Client: The target is the chromosomal replication initiator DnaA C-terminal domain-containing protein from the Sinorhizobium/Ensifer group: MVENSELARQTRHYLAVRERLARPGDAAGRSARIKELEGQLADLASDNEAKGRRIARLEADLADAGARLLAQARILLGGRDTGASNEDGGDRAPIEEIVAAVLEDFPGVSWDDIISVRRERRLVKPRHACMRAVYERRRDLSLAGIGRIFHRDHTTVLAVVNDGGAGSGTAS

The starting design is a 73-residue minibinder: SYEALIRQFERKIREQSRIIRENEALLREARRQGAPEQEIRHLEQIIVNAKAARAMAIILKGQAQELLRIQNQ

In silico complex, binder last:
């Protein structure tokens, strides 16, 4: 569409130049035609260079957009391509490591004991210590999320973390 | 690839939507039972953070979709 109008304009220009050169005994007309055609070629070359620069700029802009997307994706996704995860934080310490560190202070209490549904008296203090450690180290987890790990209601977890270790009087 | 990123963003959106729904339900129950203010603030913060992460994932998904469309033209 747009090129059709430009072609029509160039065609009229070409025909005007040809008519001048056909005049008998007019060497100046032939020289004028050559100069006009040289001007046309210079204009087209200039336009071609400008289009080339625009294409290069647009390609650089697209590469920049792709790079920015990947950088933001790394931040949002935690630098890992993981599926659905019950831990939600990605890069935070595994819960098992946090619990293992706490259980160094409680001989005879295992990970399986802590995550069990059983409510044995010997497990109360160790489990509460684990809940506090997870709450402090995994600030990305909700109280309900912590409760699911330890098979306790979120209000139990809240009581444990609020008590700050005053401890045994708070119901689990 | 942009296709892989789009799938990862879609997964992130679903995960954050689930966190929002679950914690909004917990917040309603906690308020109804007169739970301590610390519990209320903690639930509110989890929801705010999840909404922000979901919003960012939606934005980045849209950007990845546009770049994929341009790449395939």
């Amino acid at each position: 569409m747009v090129e059709n109008s430009e072609l029509a304009r160039q065609t009229r220009h070409y025909l005007a130049v040809r008519e001048r050169l056909a005049r008998p005994g007019d060497a100046a007309g032939r020289s004028a035609r050559i100069k006009e055609l040289e001007g046309q070629l210079a204009d087209l070359a200039s336009d071609n260079e400008a289009k080339g620069r625009r294409i290069a700029r647009l390609e650089a802009d697209l590469a920049d957009a792709g790079a920015r997307l990947l950088a933001q994706a790394r931040i949002l996704l935690g630098g890992r391509d993981t599926g659905a995860s019950n831990e939600d934080g990605g890069d935070r310490a595994p819960i098992e490591e946090i619990v293992a560190a706490v259980l160094e202070d409680f001989p005879g209490v295992s990970w399986d004991d802590i995550i069990s549904v059983r409510r044995e008296r010997r497990l109360v203090k160790p489990r509460h210590a684990c809940m506090r450690a997870v709450y402090e180290r995994r600030r990305d987890l909700s109280l309900a999320g912590i409760g699911r790990i330890f098979h306790r209601d979120h209000t139990t977890v809240l009581a444990v973390v609020n008590d700050g270790g005053a401890g045994s009087g708070t119901a689990s | 690839s942009y296709e892989a990123l789009i799938r990862q963003f879609e997964r992130k959106i679903r995960e954050q939507s689930r966190i929002i729904r679950e914690n909004e339900a917990l917040l309603r129950e906690a308020r109804r039972q007169g739970a301590p203010e610390q519990e209320i603030r903690h639930l509110e913060q989890i929801i705010v953070n999840a909404k922000a992460a979901r919003a960012m994932a939606i934005i980045l998904k849209g950007q990845a979709q546009e770049l994929l469309r341009i790449q395939n033209q």

Where do they meet?

Consultant: The binder's two helices span two target regions. One is a greasy helical stretch from L62 to L77. The other is more polar, taking in the loop from R138 to S142 and nearby helical residues such as Y135, R148 and H154. All the structures and binding changes here are a model's predictions, not observations.

Client: We begin with Q8Y and R11M in binder helix 1. Q8 rests against target L77, while R11 has no steady partner. Is the prediction a better binder, a worse one, or an equivalent?

Consultant: A far worse binder. The model cannot place it reliably, so no contacts explain the drop, and neither substitution can be blamed alone. The start remains our working design.

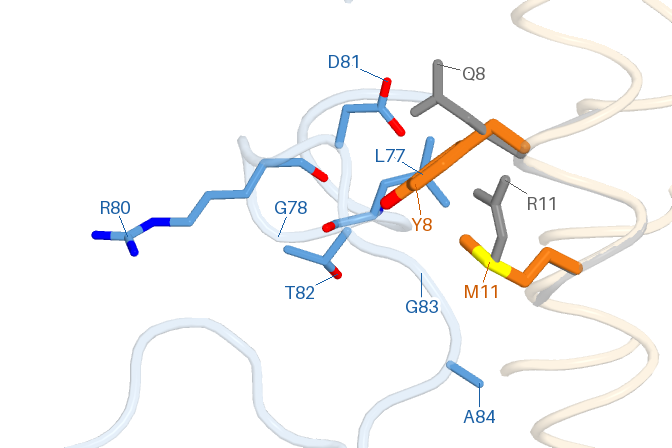
Q8Y and R11M laid onto the earlier pose near target L77, R80 and D81, with old side chains gray, new ones orange and target residues blue. Dashes in these pictures mark polar contacts in a single prediction; the text counts only contacts that most of the models share.

Client: In the same helix, E15 has no lasting contact and R18 sits near the like charge of target R148. How would predicted binding shift with E15P and R18P?

Consultant: It would likely weaken greatly, and no dependable pose emerges. Proline lacks the backbone hydrogen that a helix needs for bonding, so two of them probably disrupt helix 1, outweighing any relief from repulsion. Neither is kept.

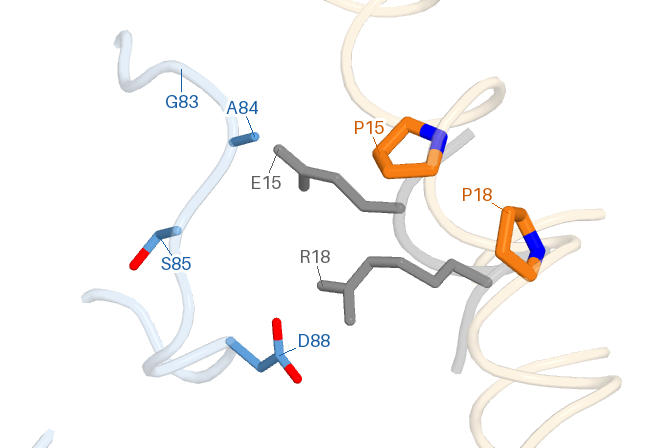
E15P and R18P laid onto the earlier pose near target G83, A84, S85 and D88.

Client: I46, in binder helix 2, grazes target R139, L141 and S142. Is I46K predicted to bind worse than the working design?

Consultant: No, it is about equivalent. The lysine lies near target R138, another positive charge, and the binder sits differently. Its flexibility and the altered pose may accommodate the mismatch. I46 stays.

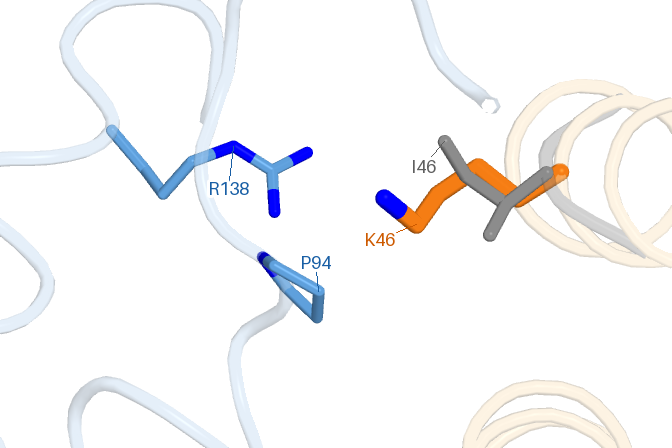
I46K near target P94 and R138, with the old binder laid onto the new pose.

Client: Q16 in helix 1 makes no steady contact. Is the Q16E variant expected to bind worse?

Consultant: No, better. E16 forms a salt bridge with target R92. Binder K12 gains contact with target L76 but also nears the like charge of R92, and binder E22 loses its bridge to target R148. The new charge pair plausibly outweighs those costs. Q16E joins the working design.

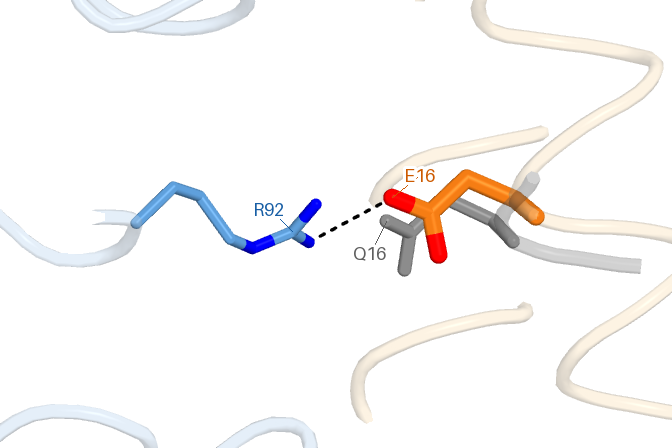
Q16E beside target R92.

Client: Binder I46 now lies against target S142. Does I46F do anything to predicted binding?

Consultant: Yes, it weakens it. The ring reaches target R80, L141 and S142, but the pose shifts. Binder E16 trades target R92 for R80, and binder P36 leaves target L158. A rigid ring may fit here only by displacing the binder, so we keep isoleucine.

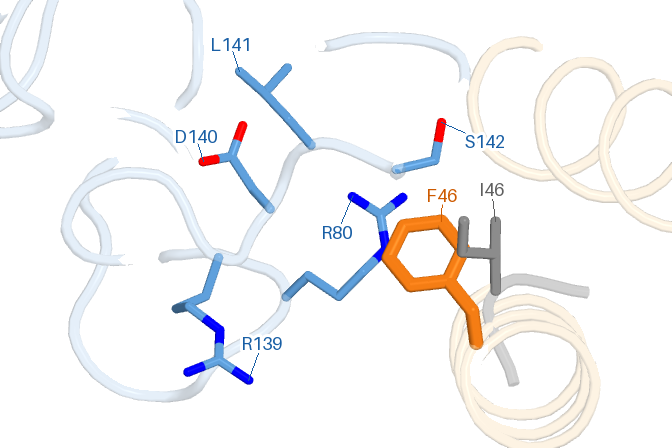
I46F with target R80 and R139 through S142.

Client: A64 in helix 2 just brushes target L69. How does the model rate A64V: better, worse or equivalent?

Consultant: Far worse, with no trustworthy pose to explain why. Valine branches right beside the backbone, which suits helices poorly and might crowd this spot, but that is only an inference. A64 stays.

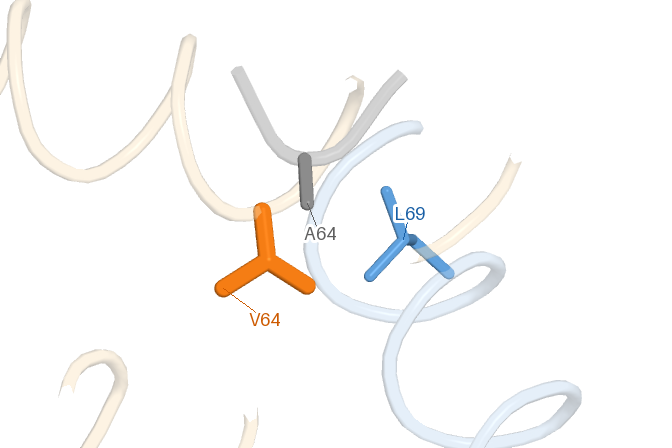
A64V beside target L69.

Client: I70, near the end of helix 2, leans on target L62. How would binding shift with I70A?

Consultant: It is not expected to shift. Alanine still meets L62, suggesting that the larger side chain adds little. Binder E39 loses its hydrogen bond and packing with target H154, at no evident cost. The working design is unchanged.

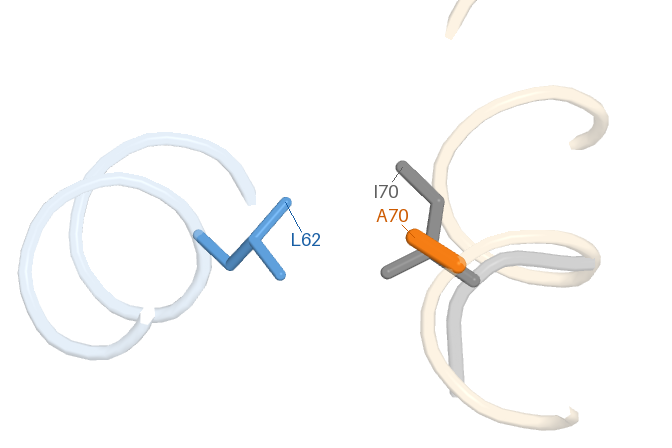
I70A beside target L62.

Client: This round pairs F9M with A64F. F9 in helix 1 nestles among target L69, A73, L76 and L77, while A64 skims L69. Is the variant predicted to bind worse?

Consultant: No, it is equivalent. M9 keeps target L76 and L77, and F64 covers L69 and A73. Binder Y2, L5 and L60 lose target L69, while binder Q63 gains it and L60 reaches target A73. The new ring may fill space the old one vacates, which cautions against blaming size alone for A64V. Neither substitution is carried forward.

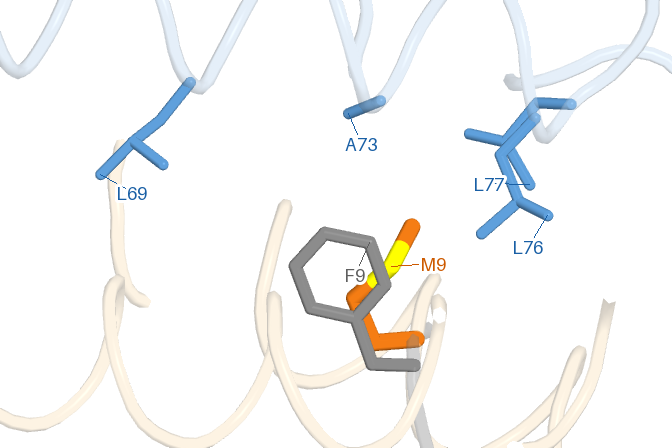
F9M among target L69, A73, L76 and L77.

Client: H42 in helix 2 touches target Y135, S142 and L143 and hydrogen-bonds to the backbone of L141. Is H42R going to bind worse in the model?

Consultant: No, better. Arginine hydrogen-bonds to the target backbone at Y135, R138 and L141 while still lying against Y135 and L143, and binder I46 gains contact with target L141. A long side chain rich in hydrogen-bond donors seems to suit these backbone carbonyls. H42R enters the working design.

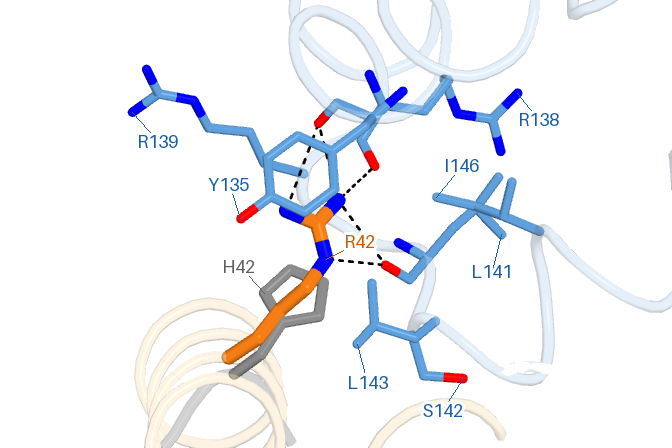
H42R with target Y135, R138, L141 and L143.

Client: L26 in helix 1 lightly touches target S142, and L43 in helix 2 sits against it. Do L26D and L43T together do anything to predicted binding?

Consultant: Yes, they strengthen it. D26 hydrogen-bonds to target S142 and forms a salt bridge with R148, while T43 only grazes S142. Binder I19 now meets target D140, binder N23 bonds to that residue's backbone, and binder Q33 bonds to target H154. Polar side chains probably suit this patch better than leucines, though the credit cannot be divided. Both are kept.

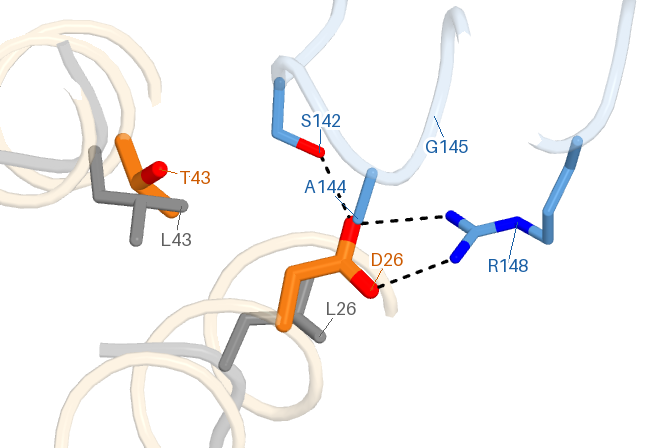
L26D and L43T near target S142, A144, G145 and R148.

Client: Binder Q8 still rests on target L77. Is Q8A modelled as better, worse or equivalent?

Consultant: Equivalent. Alanine scarcely reaches L77, and binder I19 loses target D140. The glutamine's contact appears dispensable, but with nothing gained, Q8 stays.

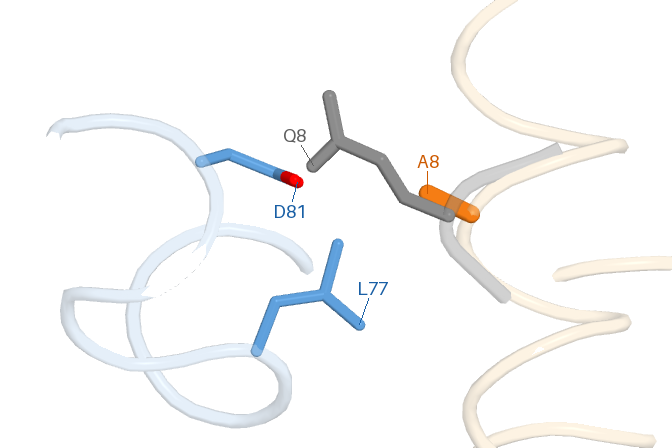
Q8A near target L77 and D81.

Client: Binder R42 bonds to the target backbone at Y135, R138 and L141. How would predicted binding shift on going back with R42H?

Consultant: It would probably not shift. Histidine touches target Y135 and S142 without those bonds, and binder I46 loses target S142. The contacts don't explain why arginine's earlier advantage disappears. Perhaps the interactions that come with L26D and L43T now hold the loop well enough. The working design retains R42.

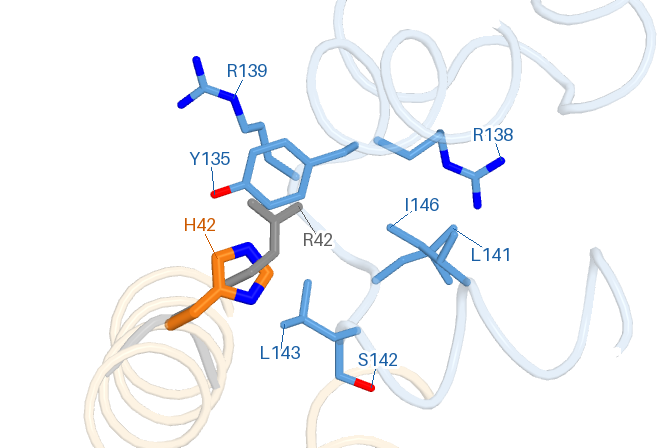
R42H with target Y135, R138, L141 and S142.

Client: Binder I46 sits against target D140, L141 and S142 in the working design. Is I46Y predicted to bind worse?

Consultant: Yes, far worse. Of those partners, tyrosine keeps only S142. Binder E22 and R42 gain contacts with target R148 and R139 respectively, but binder Q33 loses target H154, and binder Q38 loses target L158 and N162. As with phenylalanine, a rigid ring seems to fit poorly against this loop. I46 stays.

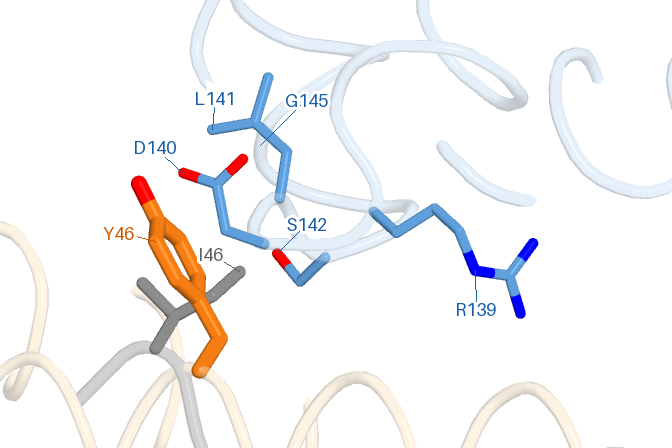
I46Y with target R139 through S142 and G145.

Client: Back at binder I70, next to target L62, is I70L expected to bind worse?

Consultant: No, about equally. Leucine keeps that contact, as alanine does, so this position seems tolerant of different nonpolar shapes. We stay with I70.

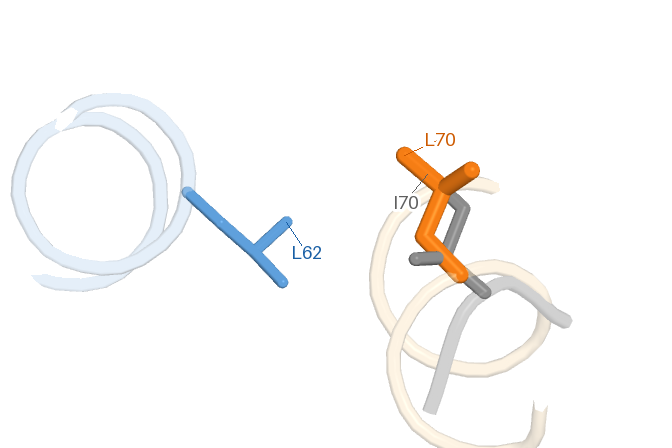
I70L beside target L62.

Client: M56 in helix 2 lies against target L76. Does M56Q do anything to binding?

Consultant: Not really, it is predicted to be neutral. Glutamine also meets L76, perhaps because its similar length lets it cover the same spot. M56 stays.

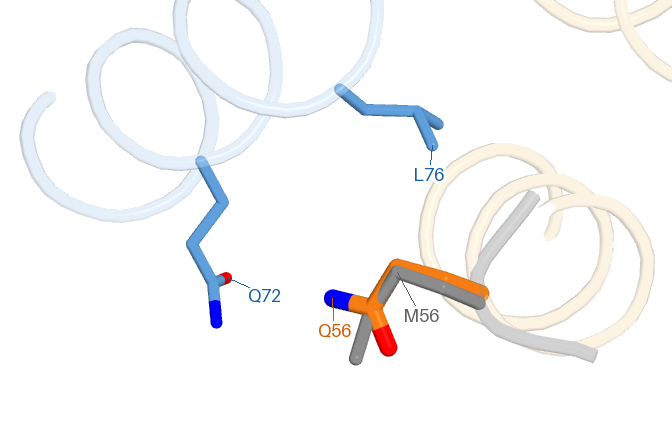
M56Q near target Q72 and L76.

Client: E15 in helix 1 brushes target R92, while Q38 in helix 2 touches target L158 and hydrogen-bonds to N162. What is the prediction for E15Y with Q38Y: better, worse or equivalent?

Consultant: Worse. Y38 keeps both contacts and Y15 hydrogen-bonds to target R92, but binder E16 loses its salt bridge there, and binder I19 and N23 lose target D140. Tyrosine may be displacing a more useful partner for R92, although neither substitution is isolated. Both are left out.

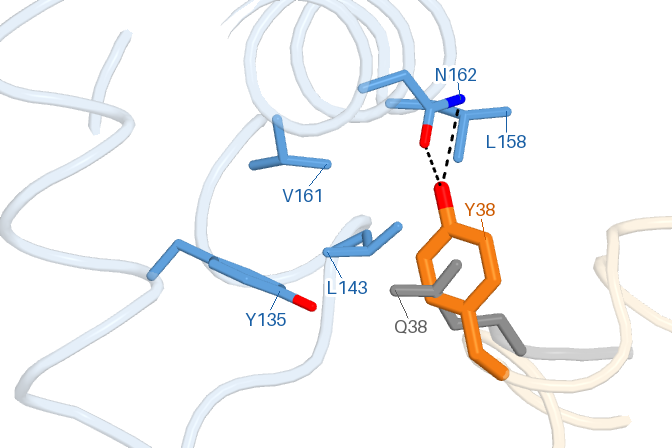
Q38Y near target L158, V161 and N162.

Client: Which design ranks highest overall?

Consultant: The one carrying Q16E, L26D, H42R and L43T. It is predicted to bind far better than the start, with a confidently modelled interface.

Its sequence is: SYEALIRQFERKIREESRIIRENEADLREARRQGAPEQEIRRTEQIIVNAKAARAMAIILKGQAQELLRIQNQ

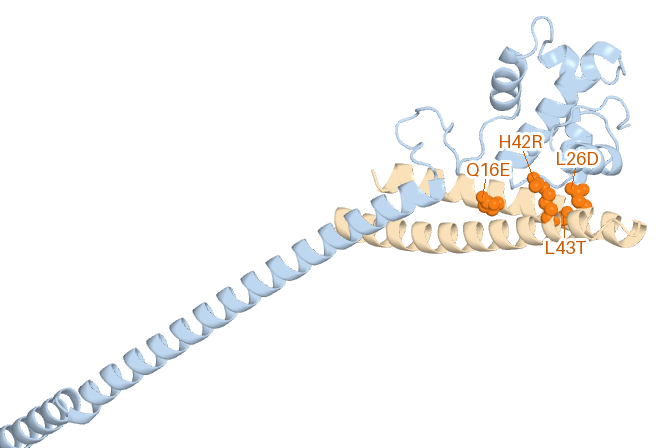
The whole final complex, with the target pale blue, the binder pale orange and side chains that differ from the start as orange spheres.

Client: So what does this target want from a binder?

Consultant: The predictions favor a largely nonpolar face against the target's L62 to L77 helix, supplied by binder Y2, L5, F9, L60 and L67. Binder positions 8, 56 and 70 tolerate the single substitutions tried.

The gains come from polar partners elsewhere. The model favors an acid at binder position 16 for target R92, and aspartate at 26 together with threonine at 43 near target S142 and R148. Arginine at binder position 42 reaches the target backbone, though histidine does about as well once that pair is present. Binder N23, Q33, Q38 and E39 add hydrogen bonds, and isoleucine at 46 fits against the target loop.

The predictions argue against aromatic rings at binder position 46, valine at 64 and the paired prolines in helix 1. They also disfavor Q8Y with R11M and E15Y with Q38Y, each judged only as a pair. Weigh any new contact against those it displaces, especially the bridge from binder E16 to target R92.